Mutations in a nanobody against a SnoaL-like domain

A surface that mixes greasy and charged side chains sets a binder two tasks: it must cover the nonpolar groups closely, and it must leave the charges either in water or beside a suitable partner. The site considered here, on a SnoaL-like domain-containing protein from Pseudonocardiaceae, is such a surface, with phenylalanines and leucines alongside acidic and small polar residues.

Target sequence: MTATPETWIGRYYELCGAKDIDRAMEFWAPEGVLRFANFDPLVGRELIHSTLSELVNSWVKETHTLLNLWELTGGLVAFEMDVAFDRHDGQHVSVPGAAVCRVDGERFLEQRIYVDMAPVFAATAGV

Starting nanobody: DVQLQASGGGSVQAGGSLRLSCVASQNLSKGTFLGWYRQVPGSQRERVALIIARLTEYAGSVEGRFTISRDNAKNSIYLQMNNLKPEDSAVYYCRAQFFPAYWGQGTQVTVSS

All structures and effects on binding are computed predictions, and none is measured. Residues are numbered sequentially along each chain, without an antibody numbering scheme. Each trial mutates the working design, meaning the best so far, and is judged against it.

Trial 1. The Ile52→Leu variant is predicted to gain affinity for the target. The starting nanobody cannot be placed reliably, whereas the variant settles with Leu52, in CDR2, against target Phe39, Leu55 and Phe121. Leucine branches farther from the backbone than isoleucine and may fit this hydrophobic patch more easily, though there are no earlier contacts to compare. The variant becomes the working design.

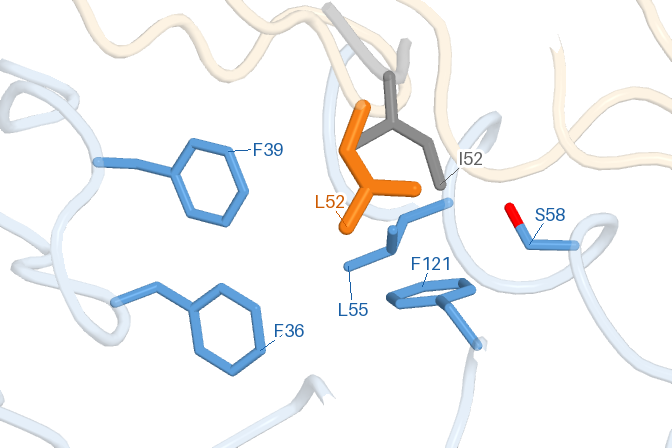
Ile52→Leu, with the old side chain in gray, the new one in orange, and target Phe36, Phe39, Leu55, Ser58 and Phe121 in blue. Each close-up shows one of several predicted models, with close polar atoms joined by dashes; the text counts only contacts that most of the models share.

Trial 2. With Tyr58→Arg, the modelled binder may well bind the target more avidly. The CDR2 tyrosine only grazes target Asp40, while arginine forms a salt bridge with it. Binder Glu63 also ceases to sit close to that aspartate, so the benefit plausibly combines a new attraction with relief from repulsion. Arg58 is kept.

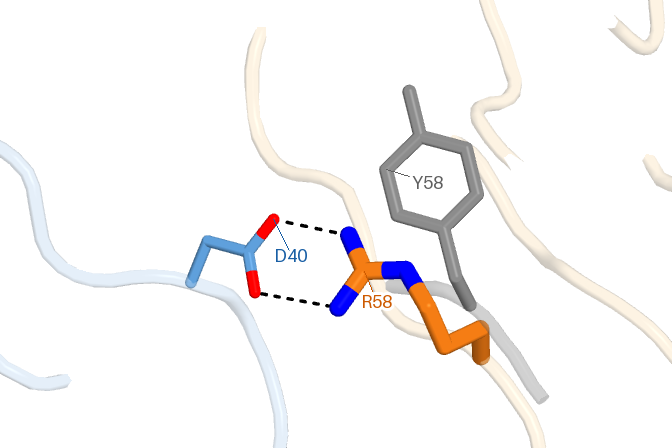
Tyr58→Arg beside target Asp40.

Trial 3. Leu55→Tyr is predicted to render the binder far less potent at binding the target. This CDR2 leucine nestles among target Phe36, Phe39, Leu42 and Thr51, and with tyrosine no dependable binding arrangement emerges. A longer, rigid ring with a polar tip probably cannot fit the same space. The binder retains Leu55.

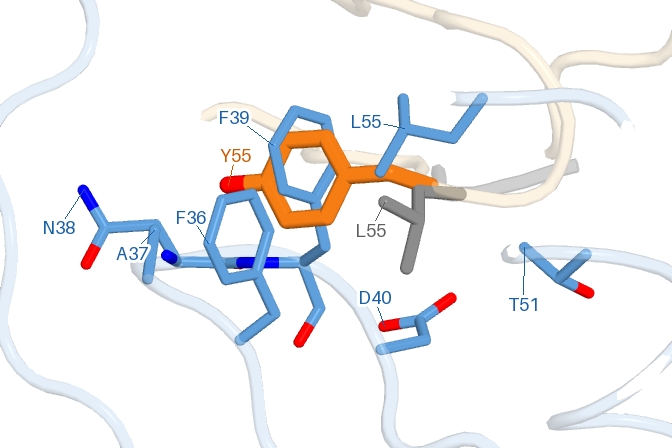
Binder Leu55→Tyr, laid onto the earlier design's pose, with target residues including Phe36, Phe39 and Thr51.

Trial 4. The computed effect of Phe33→Leu on binding is a large improvement. Both side chains at this CDR1 position rest against target Phe121, and the new contact lies elsewhere, between binder Arg54 and target Ser50. The smaller leucine may let the loops seat better, but the contacts hardly explain so large a gain. Leu33 joins the working design.

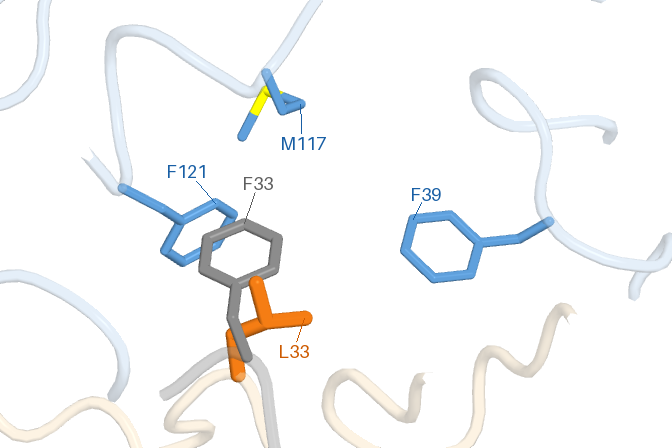
Phe33→Leu with target Phe39, Met117 and Phe121.

Trial 5. The Arg54→Lys variant is expected to keep about the affinity of the working design. In CDR2, arginine lies against target Ser50 and Thr51 and forms a salt bridge with target Glu54. Lysine gives up only the Ser50 contact, which suggests that either long, positive side chain serves here. Arg54 stays.

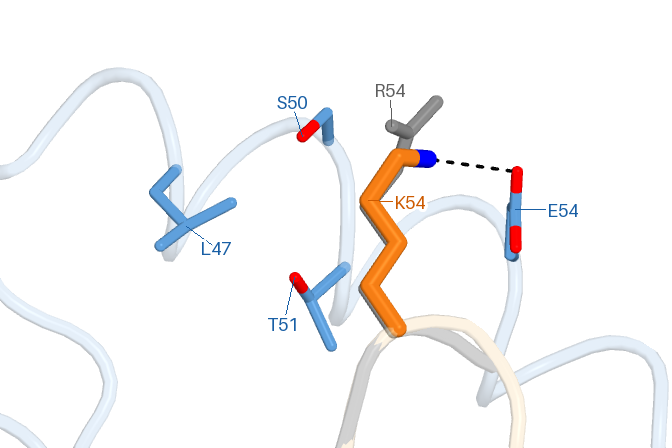
Arg54→Lys with target Leu47, Ser50, Thr51 and Glu54.

Trial 6. With Thr56→Ser, the binder is predicted to bind much as before. Either CDR2 residue pairs its backbone with that of target Asp40 and makes a further hydrogen bond to the same residue. Serine keeps the hydroxyl, and threonine's extra methyl group appears to add little. Thr56 remains.

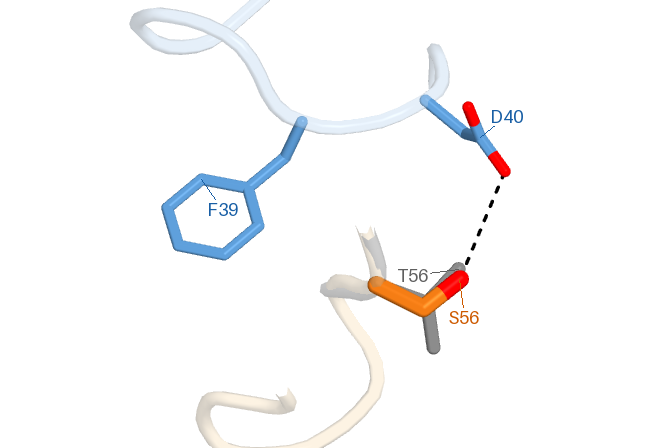
Thr56→Ser with target Phe39 and Asp40.

Trial 7. Lys30→Ser renders the modelled binder less potent at binding the target. The CDR1 lysine has no persistent partner on the target, whereas serine touches target Glu54. Binder Arg54 also gains packing against that glutamate, but binder Ala53 loses its contact with target Leu55. The shift may trade useful hydrophobic packing for less valuable contacts, and Lys30 is retained.

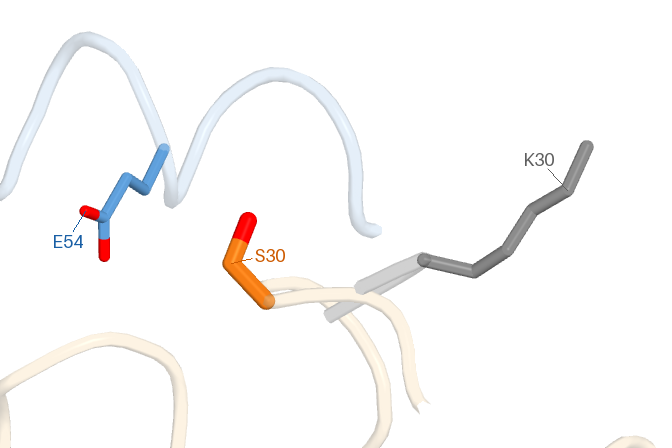
Lys30→Ser near target Glu54, with the old binder laid onto the new pose.

Trial 8. The predicted effect of Ser29→Val on binding is essentially neutral. Neither residue at this CDR1 position makes lasting contact with the target, which probably explains why a polar and a nonpolar side chain fare alike. The working design keeps Ser29.

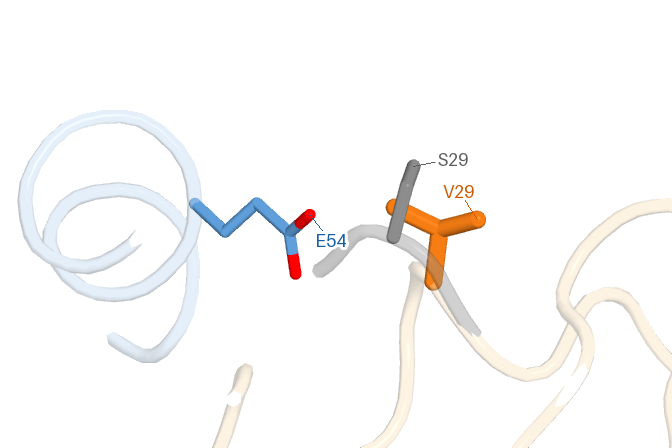
Ser29→Val, shown with target Glu54.

Trial 9. The Ala53→Arg variant is predicted to lose affinity for the target. The CDR2 alanine sits against target Glu54 and Leu55, and arginine keeps both contacts while adding a hydrogen bond to target Ser58. The contacts alone do not explain the loss, though fitting a long, charged side chain against this helix may cost more than the bond returns. Ala53 stays.

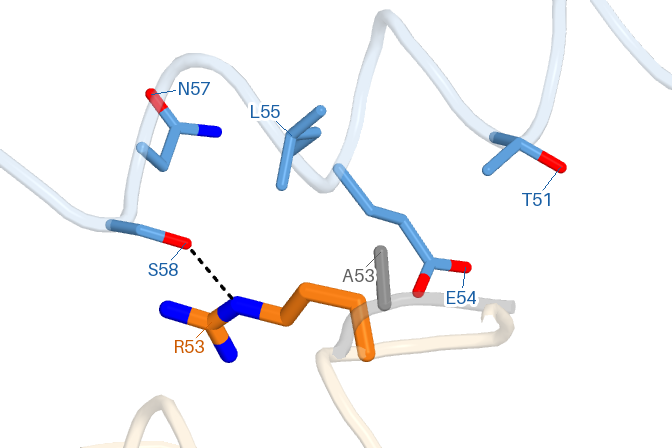
Ala53→Arg with target Thr51, Glu54, Leu55, Asn57 and Ser58.

Trial 10. With Leu33→Lys, the binder is expected to bind the target less avidly. Lysine still reaches target Phe121 from CDR1, as leucine does. Its flexible chain presumably covers the ring less well, and it brings a charge into nonpolar surroundings. Leu33 is retained.

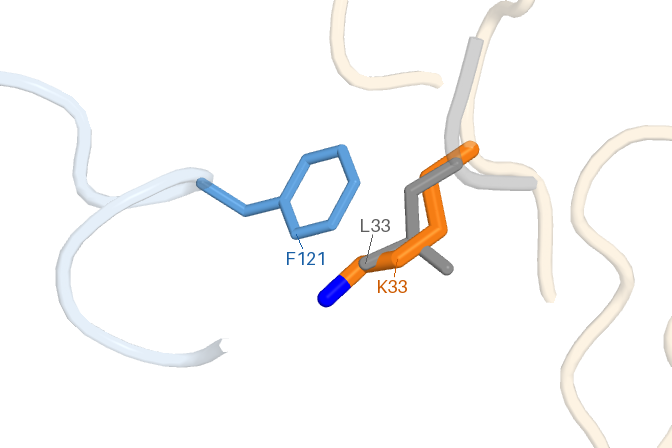
Leu33→Lys beside target Phe121.

Trial 11. Phe99→Leu is computed to leave the binder far less potent at binding the target. The CDR3 phenylalanine spans target Arg87, Asp89 and Phe121, while leucine reaches only Asp89. The broad, flat ring seems to be needed to meet the arginine and the target's own aromatic ring together. Phe99 remains.

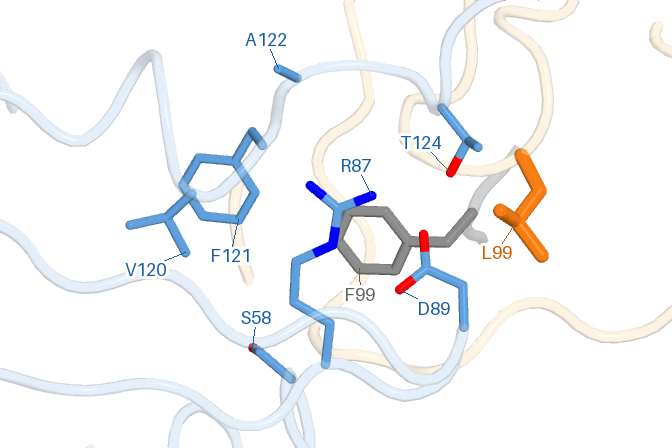
Phe99→Leu with target residues including Arg87, Asp89 and Phe121.

Trial 12. The modelled effect of Lys30→Thr on binding is a reduction. Unlike the unengaged lysine, threonine leans on target Glu54 and hydrogen-bonds to its backbone, and binder Leu55 gains contact with target Leu55. These additions do not account for the decline. Both serine and threonine engage target Glu54 and fare worse, so drawing this part of CDR1 toward the helix may be unfavorable. Lys30 stays.

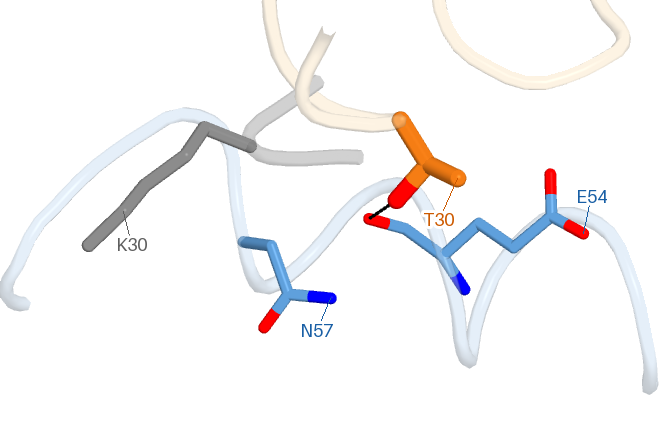
Lys30→Thr near target Glu54 and Asn57, with the old binder laid onto the new pose.

Trial 13. The Leu33→Val variant is expected to lose affinity for the target. Valine preserves the contact with target Phe121, as does every residue tried here, so the difference probably lies in the quality of fit. Valine may be too short, phenylalanine too bulky and lysine too polar. The working design keeps Leu33.

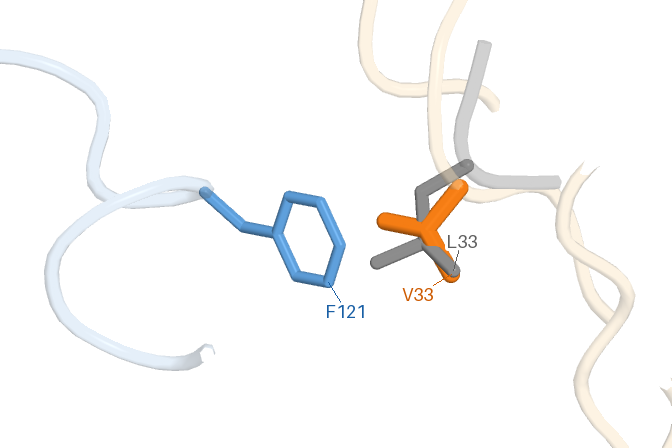
Leu33→Val beside target Phe121.

Trial 14. With Leu52→Trp, the modelled binder may well bind the target more avidly. Tryptophan keeps leucine's contacts with target Phe39, Leu55 and Phe121, extends to target Phe36, Ser58, Trp59 and Met117, and hydrogen-bonds to that serine. Binder Phe99 now meets target Trp59, and binder Arg54 shifts its packing from target Ser50 to Leu47. The indole appears to fill the hydrophobic patch more completely while offering its NH to a polar neighbor. Trp52 is carried forward.

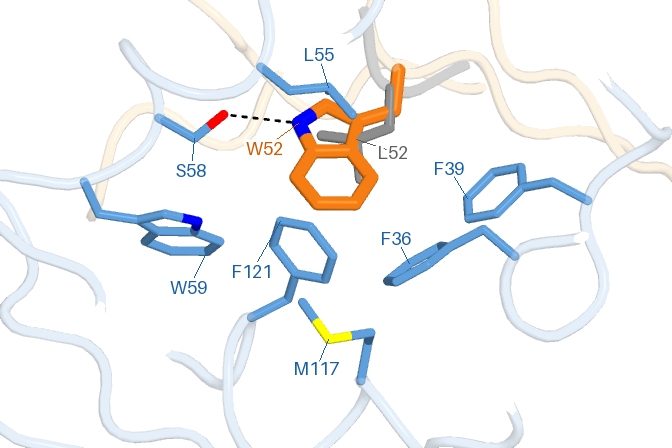
Leu52→Trp with target Phe36, Phe39, Leu55, Ser58, Trp59, Met117 and Phe121.

Trial 15. Ala53→Arg, now made beside Trp52, is predicted to render the binder far less potent at binding the target. Alanine still lies against target Glu54 and Leu55, but this time the arginine variant cannot be positioned with confidence. The neighboring tryptophan may leave even less room for a large side chain than leucine does. Ala53 is retained.

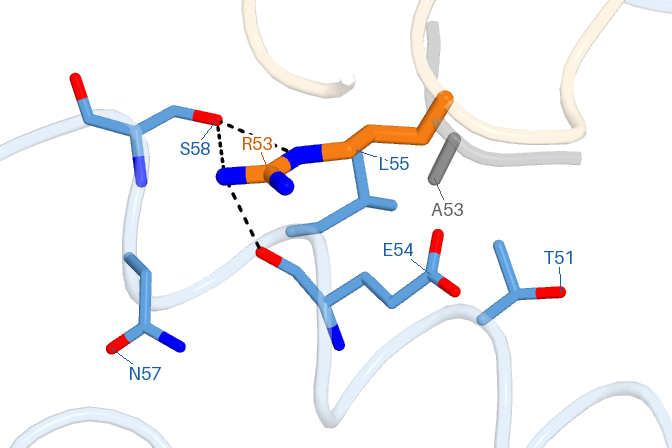
Ala53→Arg, shown with target Thr51, Glu54, Leu55, Asn57 and Ser58.

Trial 16. The computed effect of Glu57→Asn on binding is about neutral. Both CDR2 residues lie against target Phe39, suggesting that this contact does not depend on the negative charge. Glu57 stays.

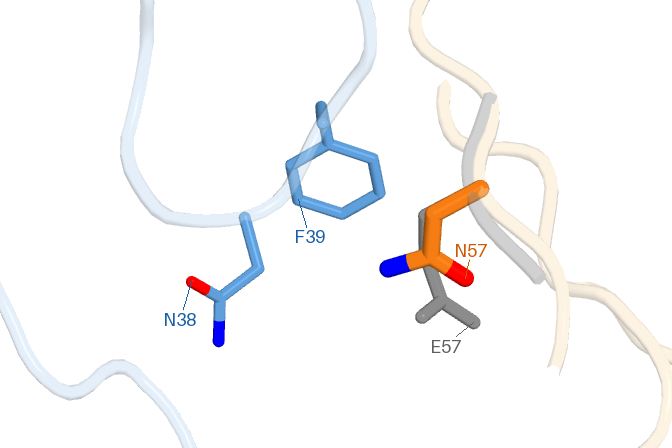
Glu57→Asn with target Asn38 and Phe39.

The best design overall is that of trial 14, which carries Phe33→Leu + Ile52→Trp + Tyr58→Arg. Its predicted binding is far better than that of the starting nanobody, and its interface is modelled with confidence.

Final sequence: DVQLQASGGGSVQAGGSLRLSCVASQNLSKGTLLGWYRQVPGSQRERVALIWARLTERAGSVEGRFTISRDNAKNSIYLQMNNLKPEDSAVYYCRAQFFPAYWGQGTQVTVSS

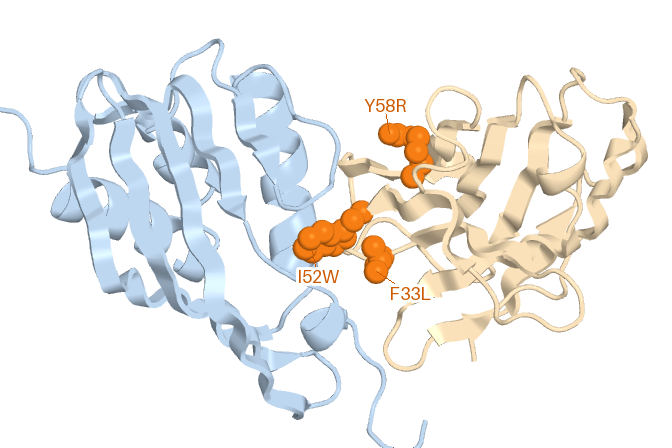
The whole final complex, with the target in pale blue, the binder in pale orange and the side chains that differ from the start as orange spheres.

The predictions favor a binder that covers the target's aromatic residues with closely fitted hydrophobic side chains. That means tryptophan at binder position 52 in the main hydrophobic patch, leucine at 33 against target Phe121, leucine at 55 against target Phe39 and Leu42, and phenylalanine at 99 across target Trp59, Arg87, Asp89 and Phe121.

Around this core, they favor polar partners for target Asp40: arginine at binder position 58, and either threonine or serine at 56. In the final model, framework Arg70 also forms a salt bridge with target Glu54, while binder Gly31, Arg54 and Gln97 hydrogen-bond to target Ser58, Ser50 and the Phe121 backbone, respectively. Binder positions 31, 70 and 97 are untested, and positions 29, 54 and 57 each tolerate the substitution tried.

The predictions argue against arginine at binder position 53, tyrosine at 55, leucine at 99, serine or threonine at 30, and phenylalanine, valine or lysine at 33. They favor matching each side chain to its space over simply adding contacts, since a new hydrogen bond at position 30 or 53 comes with weaker predicted binding.